Scientist: The target is a bacterial dTTP/UTP pyrophosphatase: MASSPVLILASASPRRADLLARVGISFIRRPVAVAEDVLPGERGPDAALRLARAKARSARDDADPEDAPLLACDTLVCCGGAVFGKPSDRTEARAMLRALSGRWHEVVTGIVLARPTGEIAADSVVTRVRFARLEPWEIDRYVDGGEPLGKAGAYAIQGAGAWFVERVEGSVTNVIGLPVERLRAMLLTAGHPGPSLRGPGGPGQSPASERNFS

The starting design is a 73-residue minibinder: MEIDFSSNSIEFEILKDIVSSVLEFLSKGGPKSKRAKAFLSFLFSLRESPNSEELEEFFDRFQRVVKRIKSSS

Modelled complex:
Amino acid sequence: MASSPVLILASASPRRADLLARVGISFIRRPVAVAEDVLPGERGPDAALRLARAKARSARDDADPEDAPLLACDTLVCCGGAVFGKPSDRTEARAMLRALSGRWHEVVTGIVLARPTGEIAADSVVTRVRFARLEPWEIDRYVDGGEPLGKAGAYAIQGAGAWFVERVEGSVTNVIGLPVERLRAMLLTAGHPGPSLRGPGGPGQSPASERNFS
Amino acid sequence: MEIDFSSNSIEFEILKDIVSSVLEFLSKGGPKSKRAKAFLSFLFSLRESPNSEELEEFFDRFQRVVKRIKSSS
Repeated sequence: MASSPVLILASASPRRADLLARVGISFIRRPVAVAEDVLPGERGPDAALRLARAKARSARDDADPEDAPLLACDTLVCCGGAVFGKPSDRTEARAMLRALSGRWHEVVTGIVLARPTGEIAADSVVTRVRFARLEPWEIDRYVDGGEPLGKAGAYAIQGAGAWFVERVEGSVTNVIGLPVERLRAMLLTAGHPGPSLRGPGGPGQSPASERNFS
Repeated sequence: MEIDFSSNSIEFEILKDIVSSVLEFLSKGGPKSKRAKAFLSFLFSLRESPNSEELEEFFDRFQRVVKRIKSSS
């Protein structure tokens, strides 16, 4: 069997790399630095997509094989008309968590799949999350533990930050930063073989529900 | 439906990480018991996948831990 094409992940996020590994997609990391500013008046979904596109352009290398897919993402938290990025310090992390306490917010990921010949697919994926009303000691303990740093909205749903969550309407992997369901659809439409969960290791591969699922 | 709760799905692995992390967070001090209901509601929303039998074991274990923490605070 031909091996799956190597996907280029244009992201510094360890969470996105972990999710790709868990779904069995072979990839290399090519983290890029782009300005992460939201433009005045820009809506969260537009900002997330614009920033994902900027990452995709920045990560492009003329030496890449013509059929090498490149994936770029950007995740933002939107609440009450404000867009929250990653906190710059623990003080800002506490302020973000206080602002999210007891409210619905949206987690928006811009996702771009491209080849050197051009963009294949792009979308913004929205998931709504409601926090319980948080007590000051919970916020302080969580922030002092360090988990908020590097996370849009100052929390990680796959970690202790889940304790704050009352309800999710949408995709949990989108809240982590990579909407794997949308990525799968994009890869299939682009003719990519999809997750290589077990690869062509030999006869006796697991059925469609996969060893990874059982 | 975007979440799959079968025992080896990516969503199931994420849920296991969530439960482990929250249990560790709670074990370092007694949280206010009124949040336990909200958190269980969140976990039950993840359980609505038809392939969630192993999640019921995790939910049962977590409920017992939360009840013990509530009783001790």

Where does it sit?

Colleague: Its first helix runs from target V23 and V180 to W163, and its second lies against W163 and the strand containing E166. All structures and binding outcomes here are computed, with no experiment behind them.

Scientist: The opening round makes binder substitutions E13I, S21N and L26E in the first helix. E13 grazes target R22, S21 meets G159, and L26 rests on W163. What happens?

Colleague: The variant is predicted to bind worse and has no reliable pose. A charge beside W163 may be unwelcome, but the three effects can't be separated.

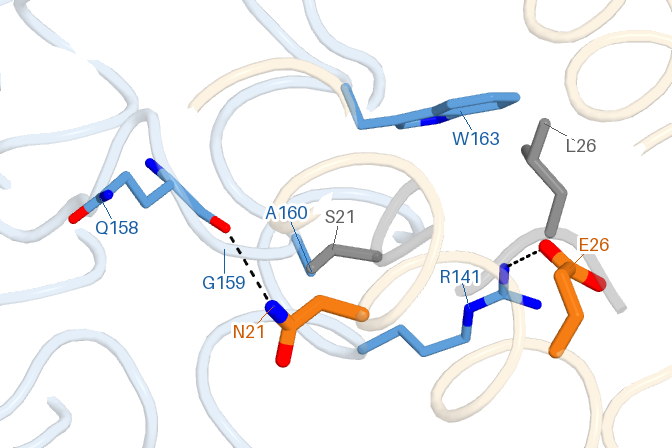
S21N and L26E near target G159 and W163, with old side chains gray, new ones orange and target residues blue. Here and below, any dashes link polar atoms that lie close in one sampled model; a bond that most other predictions lack is treated as absent in the text.

Scientist: And I18S with F42Q? I18 touches target Q158 and A162; F42 contacts I157, V165, E166 and V168.

Colleague: Predicted binding is about unchanged, so the start remains the incumbent, our best so far. The pose is uncertain, leaving unexplained why losing two hydrophobic side chains costs so little.

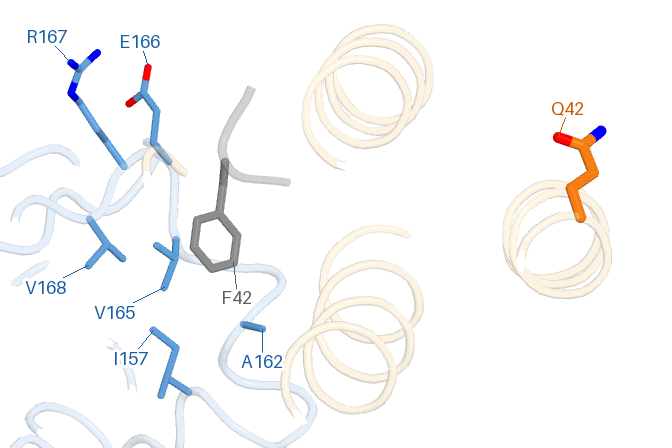
F42Q, overlaid on the earlier pose, near target I157, V165 and V168.

Scientist: Next come E2K and I10L. E2 has no stable contact, while I10 lies against target V23 and V180.

Colleague: This version is more likely to bind, by the model, and becomes the incumbent. The pose moves, with L10 against R22 and V23 and K2 unengaged. Leucine's shape may fit better, though neither substitution is isolated.

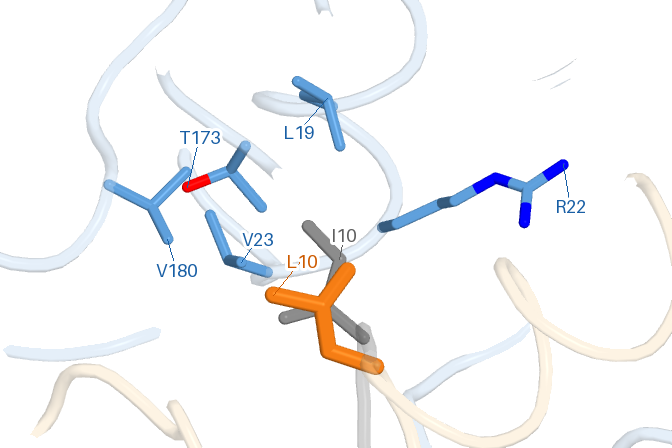
I10L near target R22, V23 and V180.

Scientist: What about F5W, S20Q and L46M? Loop residue F5 brushes target R184, S20 is free, and L46 in the second helix meets V172.

Colleague: Binding is predicted to stay much the same, so none is kept. In a shifted pose, W5 reaches V23, V180 and R184, M46 retains V172, and Q20 stays free. The added contact brings no evident net gain.

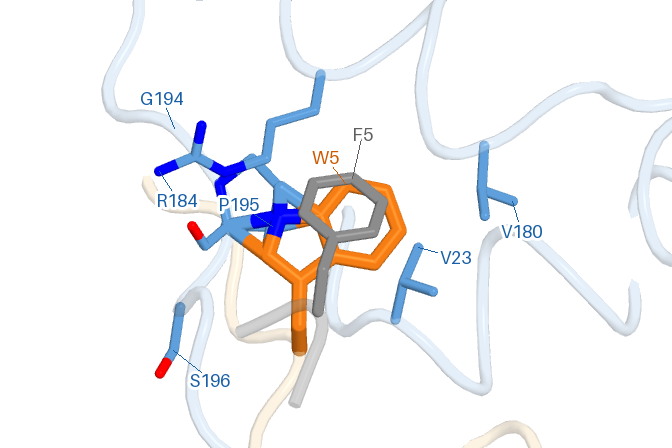
F5W near target V23, V180 and R184.

Scientist: Suppose F5, still brushing R184, becomes tyrosine: F5Y with F39Q. F39 sits against target A162 and W163.

Colleague: The model finds that less likely to bind and cannot place it reliably. Glutamine may be a poor replacement for a ring on that nonpolar surface, although tyrosine could contribute.

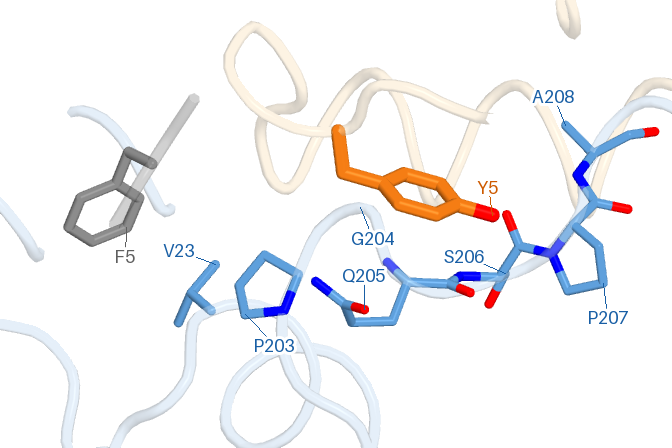
F5Y, overlaid on the earlier pose, near target V23 and P207.

Scientist: How do K16I and D17T fare? K16 has no lasting partner, and D17 forms a salt bridge with target R22.

Colleague: They are predicted to bind worse, with no dependable pose. Threonine cannot supply the charge for that bridge, one possible cause.

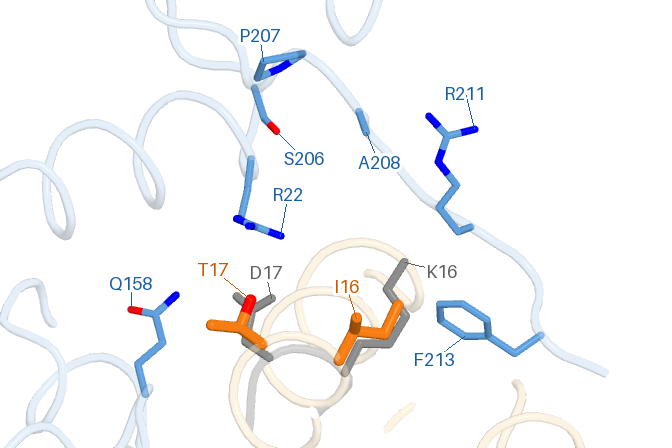
D17T and K16I near target R22 and Q158.

Scientist: Now S9M and L26M. S9 is unengaged; L26 rests on target W163.

Colleague: That variant is less likely to bind, by the model, and its placement is uncertain. Both replacements of L26 accompany losses, hinting that leucine's shape matters, but neither comes alone.

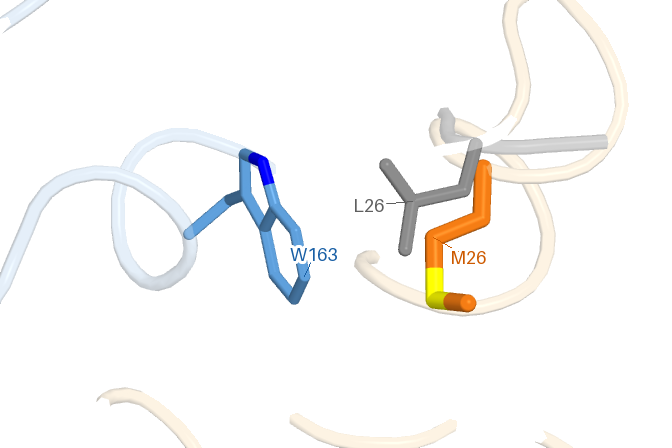
L26M beside target W163.

Scientist: This round combines I3D, F5W and P31V, all in loops. I3 is free, F5 skims target R184, and P31 touches W137.

Colleague: It is predicted to bind better and takes over as incumbent. The binder shifts: D3 forms a salt bridge with R184, V31 meets W163, and W5 nestles among V23, I25, V180, L183, R184, L187 and P195. That largely hydrophobic pocket suits a big ring. Since F5W brings no net gain earlier, its companions probably matter.

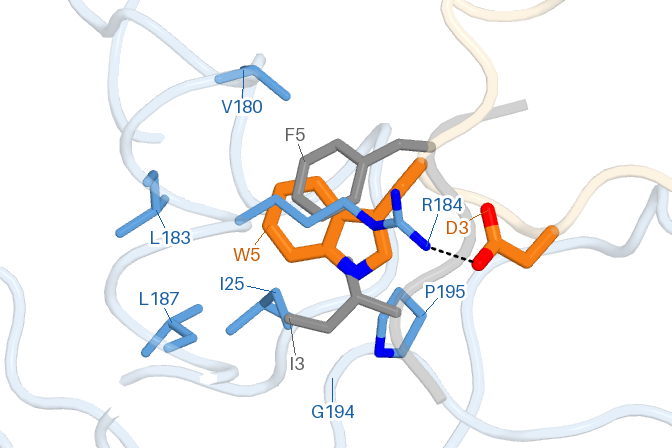
F5W and I3D near target I25, L183, R184 and L187.

Scientist: What of E11F and Q63M, in the first and third helices? Neither old residue holds a target contact.

Colleague: By the model, the pair is more likely to bind, and both are kept. The pose shifts, but neither new residue makes steady contact, so the contacts don't explain the gain.

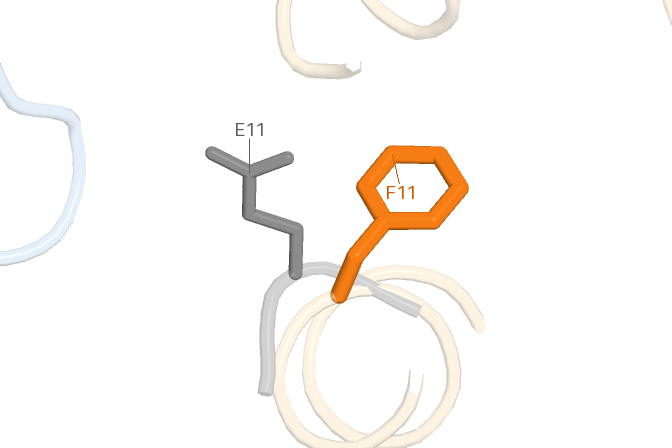
E11F, with no target residue close enough to draw.

Scientist: Then M1H and E48L? M1 grazes target N212 and F213; E48 is unengaged.

Colleague: Predicted binding hardly moves, and the incumbent stands. Binder A38 gains contact with E166, but neither new residue engages the target, which may explain the indifference.

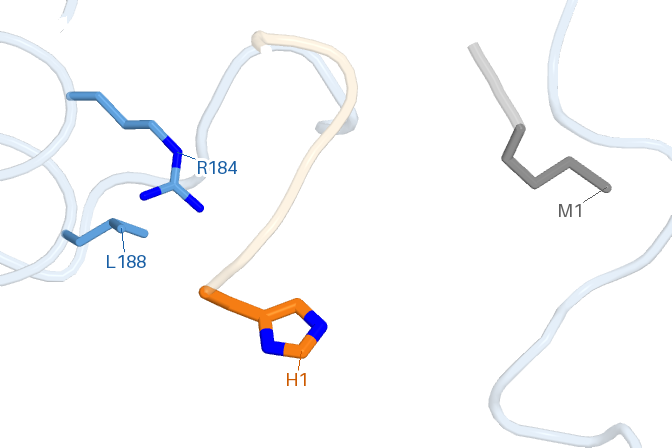
M1H near target R184 and L188, with the old binder overlaid on the new pose.

Scientist: Take A38I with L46M, in the second helix. A38 only skims target E166, and L46 meets V172.

Colleague: This one is predicted to bind better, giving a new incumbent. As the pose adjusts, I38 settles against E166, F42 loses its packing there, and M46 keeps V172. Isoleucine may fill space that alanine leaves, though methionine could share the credit.

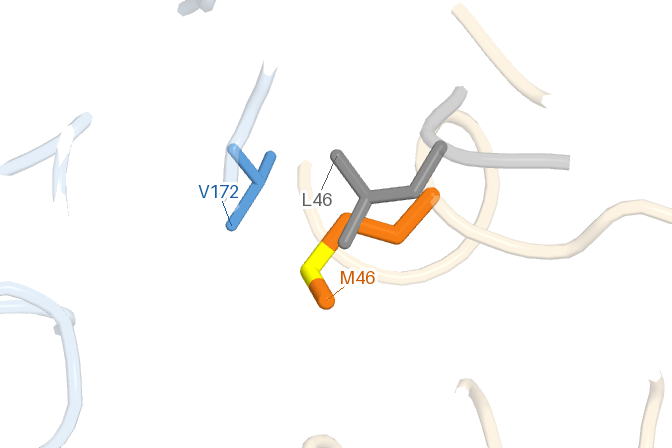
L46M beside target V172.

Scientist: How about D4I and S21M? D4 is free, and S21 lies against target G159.

Colleague: The design is far less likely to bind, by the model, and lacks a trustworthy pose. Larger residues at 21 twice accompany losses, suggesting little room against the glycine, though neither is tested alone.

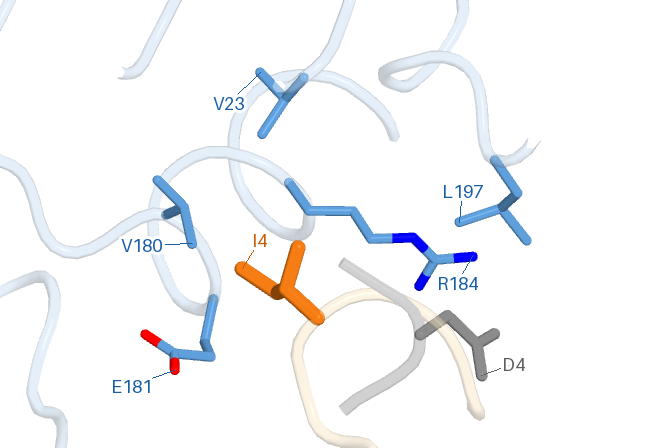
D4I, overlaid on the earlier pose, near target V180, E181 and R184.

Scientist: And V22L with I38L? V22 touches target A160, A162 and W163; I38 touches E166.

Colleague: They are predicted to bind much worse. L22 keeps A160 and W163 but loses A162, L38 scarcely reaches E166, and binder F25 loses contact with E138. All these side chains are hydrophobic, so shape is the likely problem.

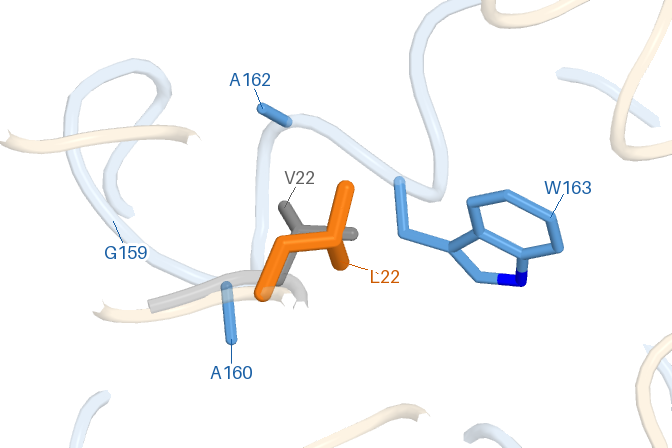
V22L near target A160, A162 and W163.

Scientist: Consider D3N, I38Y and F39H. D3 by now has no steady partner, I38 meets target E166, and F39 meets A162 and W163.

Colleague: The model makes this far less likely to bind and gives no credible pose. Tyrosine may crowd position 38, or histidine may be too polar at 39; the lost charge at 3 could also matter.

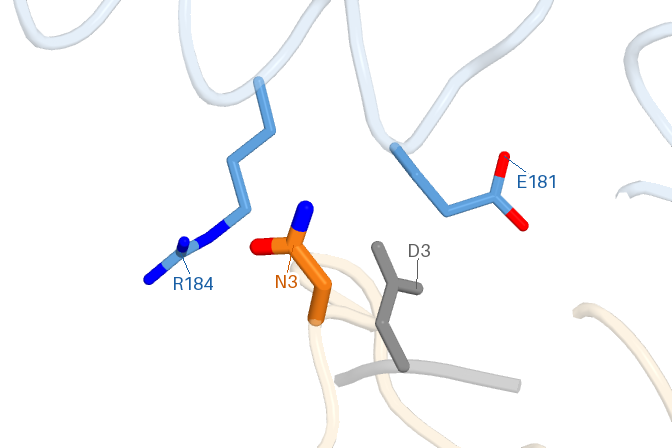
D3N near target E181 and R184.

Scientist: What do D4P and D17E do? D4 is unengaged, and D17 pairs with target R22.

Colleague: The result is predicted to bind better, and both are kept. P4 meets R198, while E17 has no steady partner. Binder S7 gains hydrogen bonds to S171 and T173, although I14 loses I176, and I18 and V22 lose A162. Proline may stiffen the loop and help position S7. The D17 bridge appears dispensable here, where binder E13 pairs with R22.

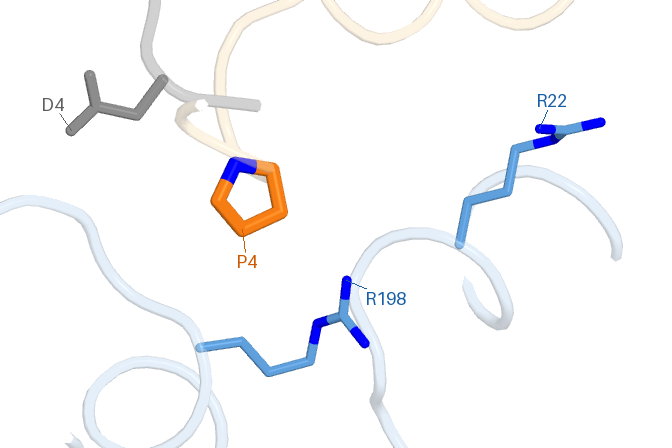
D4P near target R22 and R198, with the old binder overlaid on the new pose.

Scientist: Which design is best overall?

Colleague: That incumbent, which has a confidently modelled interface and is predicted to bind far better than the start: MKDPWSSNSLFFEILKEIVSSVLEFLSKGGVKSKRAKIFLSFLFSMRESPNSEELEEFFDRFMRVVKRIKSSS

It carries E2K, I3D, D4P, F5W, I10L, E11F, D17E, P31V, A38I, L46M and Q63M.

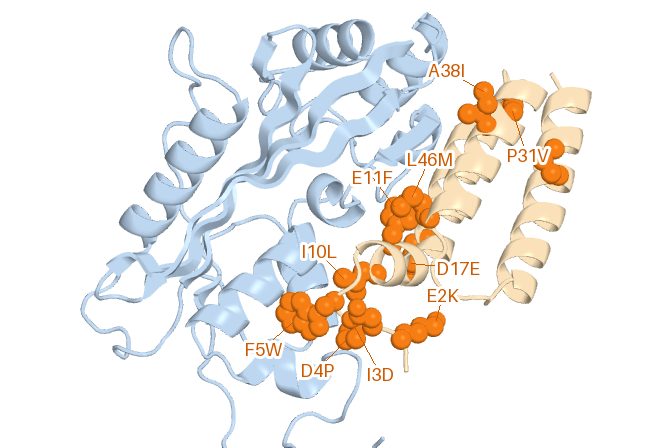
The final complex, target pale blue and binder pale orange, with side chains that differ from the start as orange spheres.

Scientist: So what does this target want?

Colleague: The predictions favor hydrophobic anchors on several patches. Binder W5 fills the pocket around target L183 and L187, with L10 nearby on L19 and V180. V22, F25, L26, V31 and F39 surround target W163. F11, F42 and M46 cover the surface formed by I157, V168 and V172, and I38 rests against E166.

Polar partners complete the modelled interface: binder S7 hydrogen-bonds to target S171, T173 and E181, while E13 pairs with R22, K32 with E135, and R35 with E138.

The predictions lean toward a small residue at 21, valine at 22, leucine at 26 and isoleucine at 38. They discourage extra bulk against G159 and polar replacements beside W163. Because the substitutions come in groups, each individual preference remains an inference.